Substitutions in a minibinder against EspC

The target is the excreted virulence factor EspC (Type VII ESX diderm) from Streptosporangiales.

Target sequence: MSRNITELSNVEFTGSLGAAFLAYGRALEEIGDRWATELEIAAVDAEAAMSSMKGHVLLFGLDSKVRARRVAKRLKRAQELARSMAAKGDSFHRSYRKHFLP

Starting sequence of the 71-residue minibinder: HLSPEESKDAKEMKKLEKILERVVKKLEKILKTAKKILKILKNSKFDTKELIAIVEELIKMIEEMIELIKN

The two are predicted to dock like this:
């Protein structure tokens, strides 16, 4: 679902500063967590598929195995980045609540 | 005419290709959304420097992954 993009845009466009801060952080956290899950699943699928192709050395060769490792490494890094994005969204959300507590 | 072994290999390779196509489509969807988020972050009045750096690196990783899978 892509509604989180719409929500992020609406937050910056329409709300009071407090409401905007809350909605912005929530949307980033939700998107980041969803992407981390999606990238994890993609990593498992891609690594399995590319590793299975190594049985066809003449067509795919050792090059396919090297590419599978490089893809897996980048997917793991992308998953970490998505989790970092979610954490920053949560931090925005928590920072707003602290601001309202004297 | 393909032997049973050759037909099985061709079927398995097609299955693997469909899996990789599905992965690439998912990555392309994330990539498209990430670029929209980056634009929003760059135009935001909130302090988003750390988020911009994270999203830019994420975009780079996804683009590199798509190239590695297709090539």
């Amino acid at each position: 679902m892509s509604r989180n993009i719409t929500e992020l845009s609406n937050v910056e466009f329409t709300g009071s500063l407090g409401a905007a801060f809350l909605a912005y952080g929530r949307a980033l956290e939700e998107i980041g967590d969803r992407w981390a899950t999606e990238l994890e699943i993609a990593a498992v699928d891609a690594e399995a598929a590319m590793s299975s192709m190594k049985g066809h050395v003449l067509l795919f060769g050792l090059d396919s195995k090297v590419r599978a490792r490089r893809v897996a490494k980048r997917l793991k890094r992308a998953q970490e980045l998505a989790r970092s994005m979610a954490a920053k969204g949560d931090s925005f959300h928590r920072s707003y609540r602290k601001h309202f507590l004297p | 005419h393909l032997s049973p072994e050759e037909s099985k290999d061709a079927k398995e390779m097609k299955k693997l290709e469909k899996i990789l196509e599905r992965v690439v489509k998912k990555l392309e969807k994330i990539l498209k959304t990430a670029k929209k988020i980056l634009k929003i972050l760059k135009n935001s009045k909130f302090d988003t420097k750390e988020l911009i750096a994270i999203v830019e690196e994420l975009i780079k990783m996804i683009e590199e992954m798509i190239e590695l899978i297709k090539n």

All structures and effects on binding described here are computed predictions, not laboratory measurements.

The first trial takes the starting design as the reference and changes methionine 65 to tyrosine in the binder's second helix, where the methionine lies against target Arg74 and Leu75. The variant is expected to bind more weakly than the reference and is set aside. The tyrosine keeps Leu75 but trades Arg74 for target Ala46 and Val71, while binder Asn71 loses a backbone hydrogen bond to target Arg67. The rigid ring may be too bulky for this site.

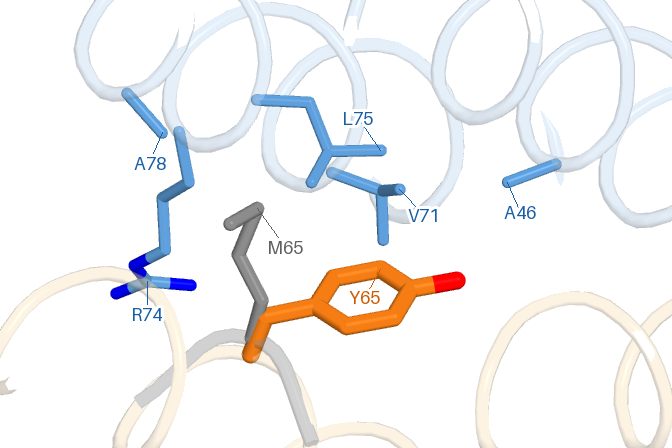
Methionine 65 to tyrosine, with the old side chain in gray, the new one in orange, and target Ala46, Val71, Arg74 and Leu75 in blue. Each close-up shows one of several predicted models, with close polar atoms joined by dashes; the text follows the consensus of the predictions, so the two can differ.

The second trial changes leucine 16 to asparagine in the first helix, where the leucine touches target Ala49, Ser52 and Met53. Upon this substitution, the complex is predicted to form more readily, and the variant becomes the reference. Asn16 retains Ala49 and Met53 but no longer reaches Ser52. A compact polar residue may suit this position near the end of the interface, although no new contact explains the gain.

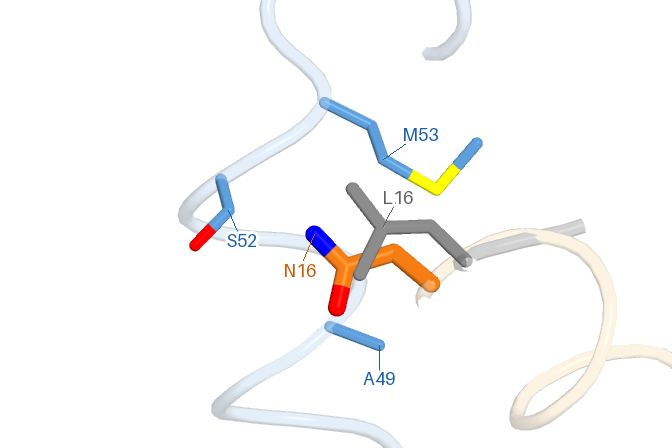
Leucine 16 to asparagine, beside target Ala49, Ser52 and Met53.

The third trial changes asparagine 16 to phenylalanine, replacing the residue that now meets target Ala49 and Met53. By prediction, this variant may well bind less tightly than the reference, so Asn16 stays. The ring restores contact with target Ser52. Since both leucine and phenylalanine reach that serine and fare worse than asparagine, hydrophobic bulk appears unhelpful here.

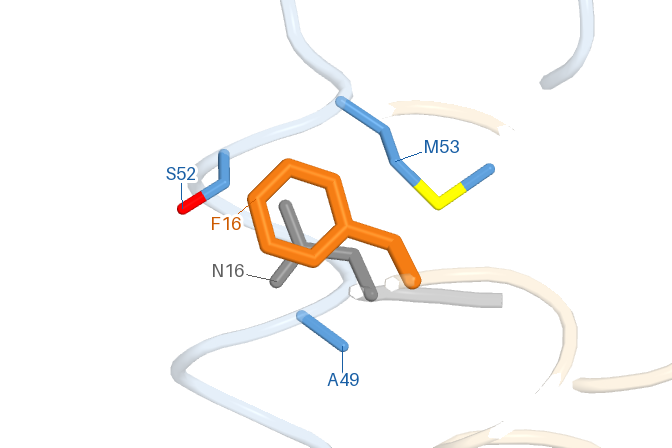
Asparagine 16 to phenylalanine, beside target Ala49, Ser52 and Met53.

The fourth trial combines methionine 13 to isoleucine with isoleucine 19 to threonine in the first helix. Met13 touches target Met53 and His56, and Ile19 touches target Asp45 and Ala49. Binding is expected to be on par with the reference, which is retained. Thr19 keeps both partners, whereas Ile13 has no stable contact, suggesting that the methionine's contacts contribute little.

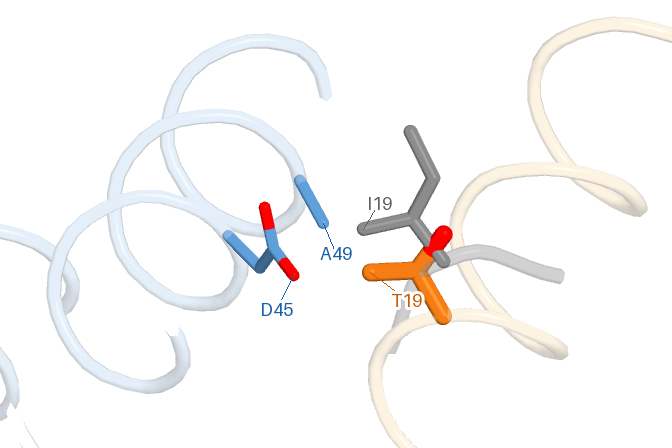
Isoleucine 19 to threonine, with target Asp45 and Ala49.

The fifth trial changes isoleucine 30 to serine, at a first-helix position resting against target Trp35 and Leu39. The modelled complex forms far less readily, and Ile30 is kept. The serine hydrogen-bonds to Trp35 but gives up the nonpolar contact with both residues. A small hydroxyl group probably cannot compensate for leaving this hydrophobic surface poorly covered, even with new contacts appearing elsewhere.

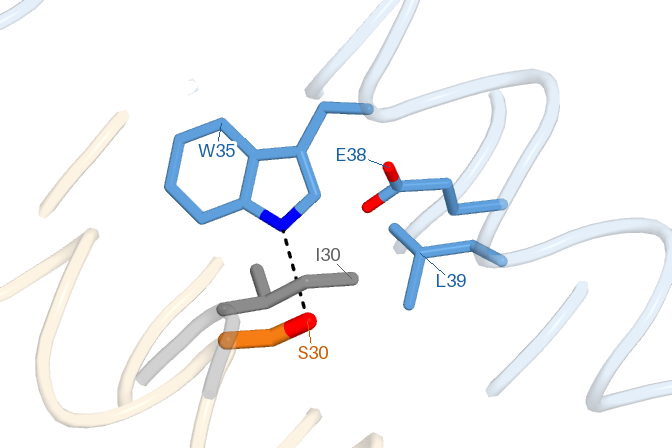
Isoleucine 30 to serine, with target Trp35, Glu38 and Leu39.

The sixth trial changes threonine 33 to isoleucine, one turn further along, where the threonine meets target Ile5 and Trp35. Taken alone, the variant is predicted to bind about as tightly as the reference and is not adopted. Isoleucine touches the same two residues, so its added hydrophobicity apparently finds little new surface to bury.

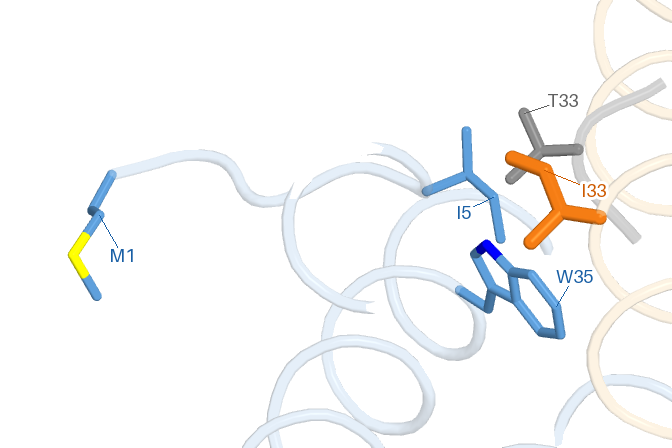
Threonine 33 to isoleucine, with target Met1, Ile5 and Trp35.

The seventh trial pairs methionine 61 to glutamate with methionine 65 to alanine in the second helix. Met61 lies along target Arg74 and Arg77, and Met65 against target Arg74 and Leu75. The variant is expected to show stronger binding and becomes the reference, with both substitutions joining Asn16. Glu61 forms salt bridges with both arginines and touches target Ala78, Ala65 keeps Leu75, and binder Ile62 now reaches target Leu39. Charge pairing and a closer fit around the small alanine are both plausible causes, which this trial cannot separate.

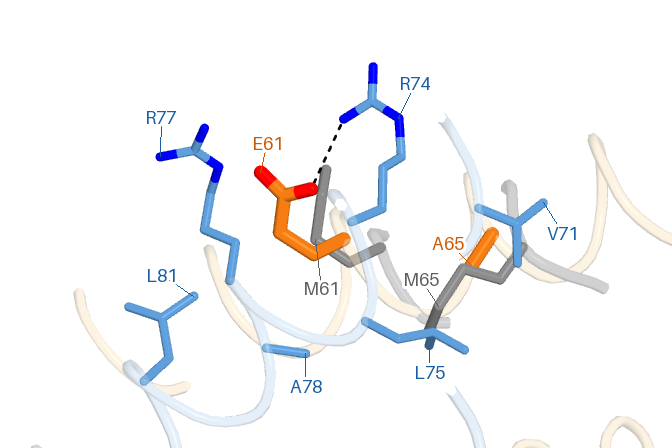
Methionine 61 to glutamate and methionine 65 to alanine, with target Arg74, Leu75, Arg77 and Ala78.

The eighth trial changes isoleucine 40 to asparagine late in the first helix, where the isoleucine contacts target Ile5, Ser9 and Tyr24. The complex is computed to form about as readily, and the reference stands. Asn40 has no lasting partner, and binder Lys36 and Ile37 also lose Ile5, which suggests that this patch is peripheral.

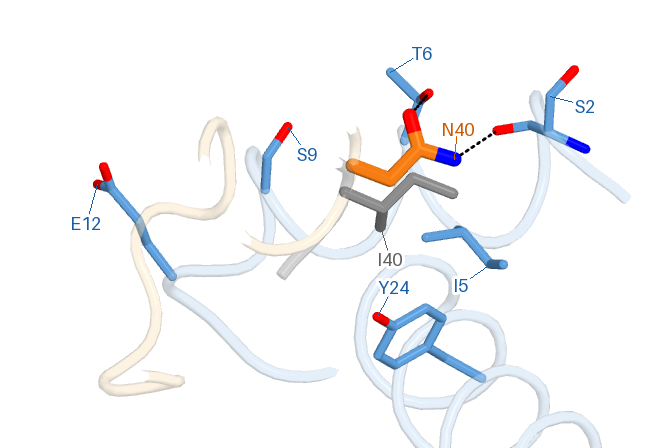
Isoleucine 40 to asparagine, with target Ile5, Ser9, Glu12 and Tyr24.

The ninth trial changes phenylalanine 46 to tyrosine in the loop between the binder's helices, where the ring meets target Leu17 and Phe21. In the model, the variant may well bind as tightly as the reference, which keeps Phe46. Tyrosine makes the same contacts, and its hydroxyl seems to add nothing.

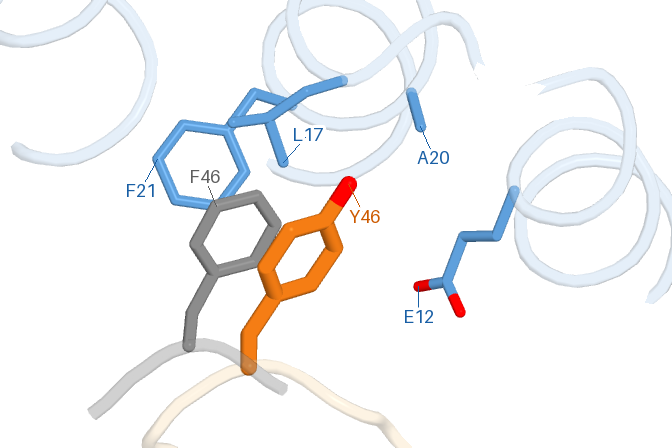
Phenylalanine 46 to tyrosine, with target Glu12, Leu17, Ala20 and Phe21.

The tenth trial changes asparagine 71 to tryptophan at the binder's C-terminus, which makes a backbone hydrogen bond to target Arg67. Predicted binding is on par with the reference, and the substitution is dropped. Tryptophan leans against Arg67 without the hydrogen bond, perhaps exchanging one modest interaction for another.

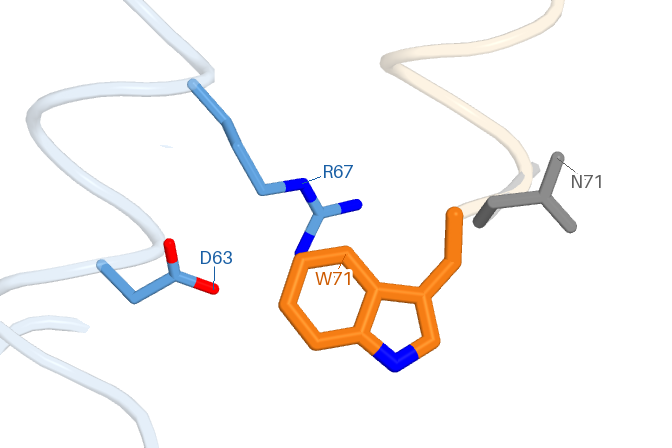
Asparagine 71 to tryptophan, with target Asp63 and Arg67.

The eleventh trial combines leucine 20 to alanine with leucine 41 to proline in the first helix. Leu20 touches target Ala46, Ala49 and Met50, and Leu41 touches target Tyr24. Upon these substitutions, the modelled complex forms about as readily, leaving the reference unchanged. Ala20 only grazes Ala49, and Pro41 makes no consistent contact. Binder Val23 picks up Ala46, which may compensate, and the proline is perhaps tolerated because it falls near the helix end.

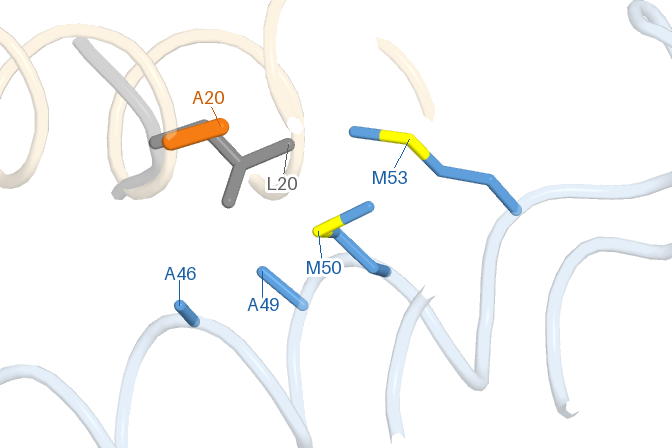
Leucine 20 to alanine, with target Ala46, Ala49, Met50 and Met53.

The twelfth trial changes leucine 27 to arginine in the first helix and lysine 45 to aspartate in the loop. Leu27 touches target Leu75, while Lys45 has no regular partner. The variant is predicted to bind about as tightly, and neither substitution is kept. Arg27 meets target Ala42 instead, Asp45 remains free of the target, and a salt bridge appears between binder Asp9 and target Lys54. The arginine's flexible stem may stand in for leucine.

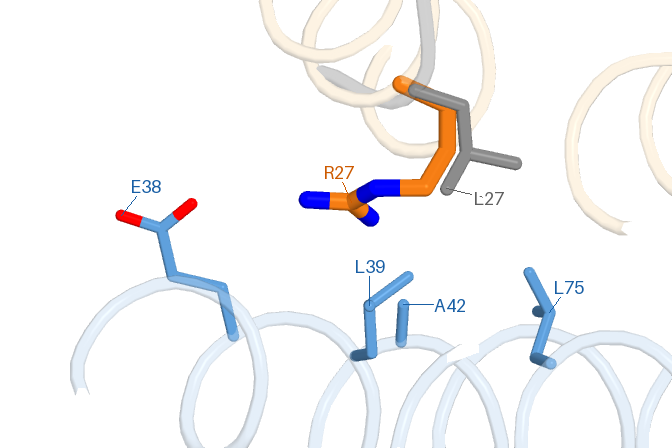
Leucine 27 to arginine, with target Glu38, Leu39, Ala42 and Leu75.

The thirteenth trial changes leucine 20 to valine, shortening the side chain that meets target Ala46, Ala49 and Met50. Binding is expected to match that of the reference, so Leu20 remains. Valine only brushes target Ala49, Met50 and Met53, while binder Val23 and Ile69 take up Ala46 and Met50, respectively. As with alanine, other residues appear to cover for a smaller side chain.

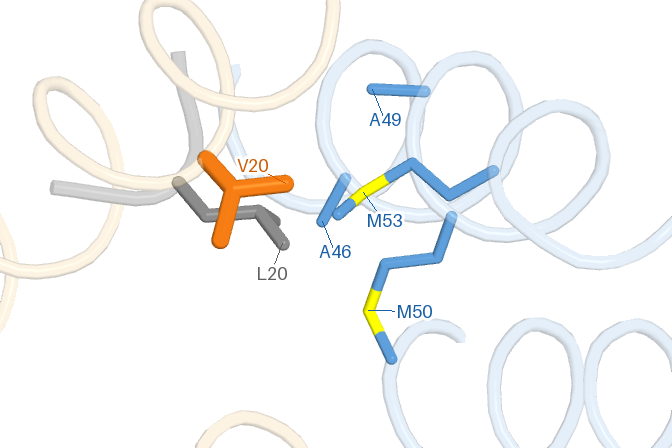
Leucine 20 to valine, with target Ala46, Ala49, Met50 and Met53.

The fourteenth trial pairs phenylalanine 46 to glycine with glutamate 61 to methionine. The loop phenylalanine touches target Leu17 and Phe21, and the glutamate bridges target Arg74 and Arg77. The complex is predicted to form about as readily, and the reference holds. Gly46 loses the loop contacts, while Met61 lies against both arginines and target Ala78 without salt bridges. Unless the two effects cancel, neither the ring nor the charge is essential, hinting that Ala65 matters in the seventh trial.

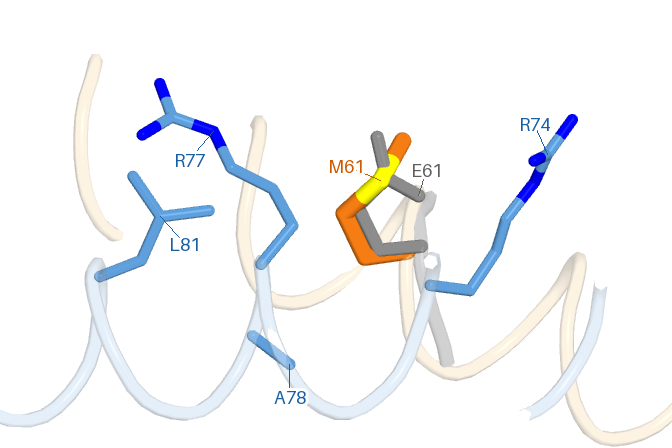
Glutamate 61 to methionine, with target Arg74, Arg77, Ala78 and Leu81.

The fifteenth trial changes glutamate 57 to aspartate in the second helix, next to target Leu81. Taken alone, this variant may well equal the reference in computed affinity, and it is not carried forward. Aspartate preserves both the charge and the contact, so the extra length seems unimportant.

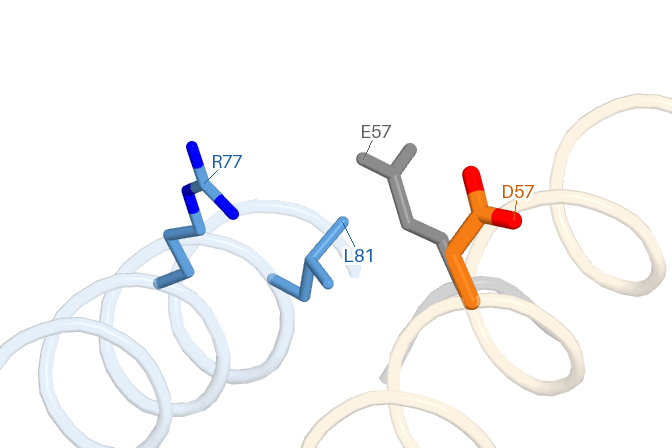
Glutamate 57 to aspartate, with target Arg77 and Leu81.

The sixteenth trial combines phenylalanine 46 to glycine with alanine 65 to glutamate. Phe46 meets target Leu17 and Phe21, and Ala65 meets target Leu75. The variant is expected to show weaker binding than the reference and is set aside. Gly46 only skims target Phe13. Glu65 contacts target Arg74 and Leu75 and hydrogen-bonds to the latter's backbone, but binder Ile62 loses target Leu39. Because Gly46 is tolerated in the fourteenth trial, crowding or charge burial at position 65 is the likelier cause, though neither substitution is tested alone.

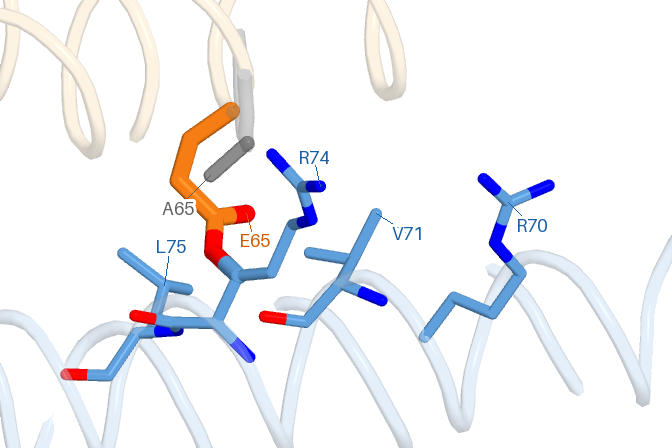
Alanine 65 to glutamate, with target Arg70, Val71, Arg74 and Leu75.

The best design overall is that of the seventh trial, carrying leucine 16 to asparagine, methionine 61 to glutamate and methionine 65 to alanine. It is predicted to bind far better than the starting design, and its interface is modelled with confidence.

Final sequence: HLSPEESKDAKEMKKNEKILERVVKKLEKILKTAKKILKILKNSKFDTKELIAIVEELIKEIEEAIELIKN

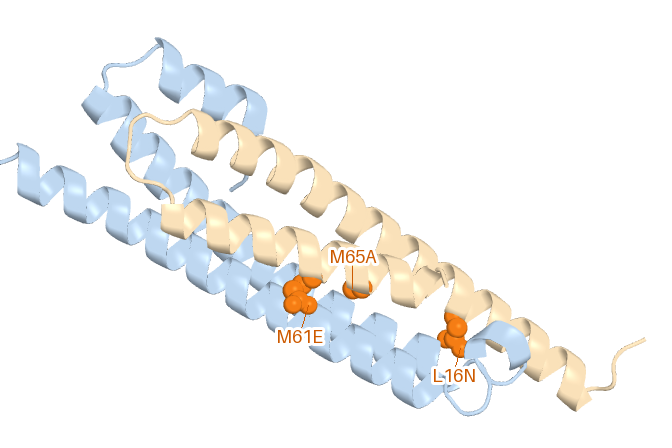
The final complex, with the target in pale blue, the binder in pale orange, and the side chains that differ from the start as orange spheres.

Against EspC, the predictions favor a binder whose two helices present a hydrophobic face to the target's helices. The clearest requirement is a nonpolar side chain such as isoleucine at binder position 30, covering target Trp35 and Leu39. Binder Ala34, Ile37 and Leu58 also surround Trp35, Leu51 and Ile54 meet target Met85, and Leu68 and Ile69 meet target Val71, although no trial varies these positions. The predictions further favor a compact polar residue at binder position 16, and a small one at 65 together with glutamate at 61. That glutamate complements target Arg74 and Arg77, though methionine appears acceptable too.

Binder positions 13, 19, 20, 27, 33, 40, 41, 45, 46, 57 and 71 tolerate the substitutions tried, alone or in pairs, without evident gain. The choices to avoid are a small polar residue at 30, large hydrophobic residues at 16, and a bulky or, probably, an acidic side chain at 65.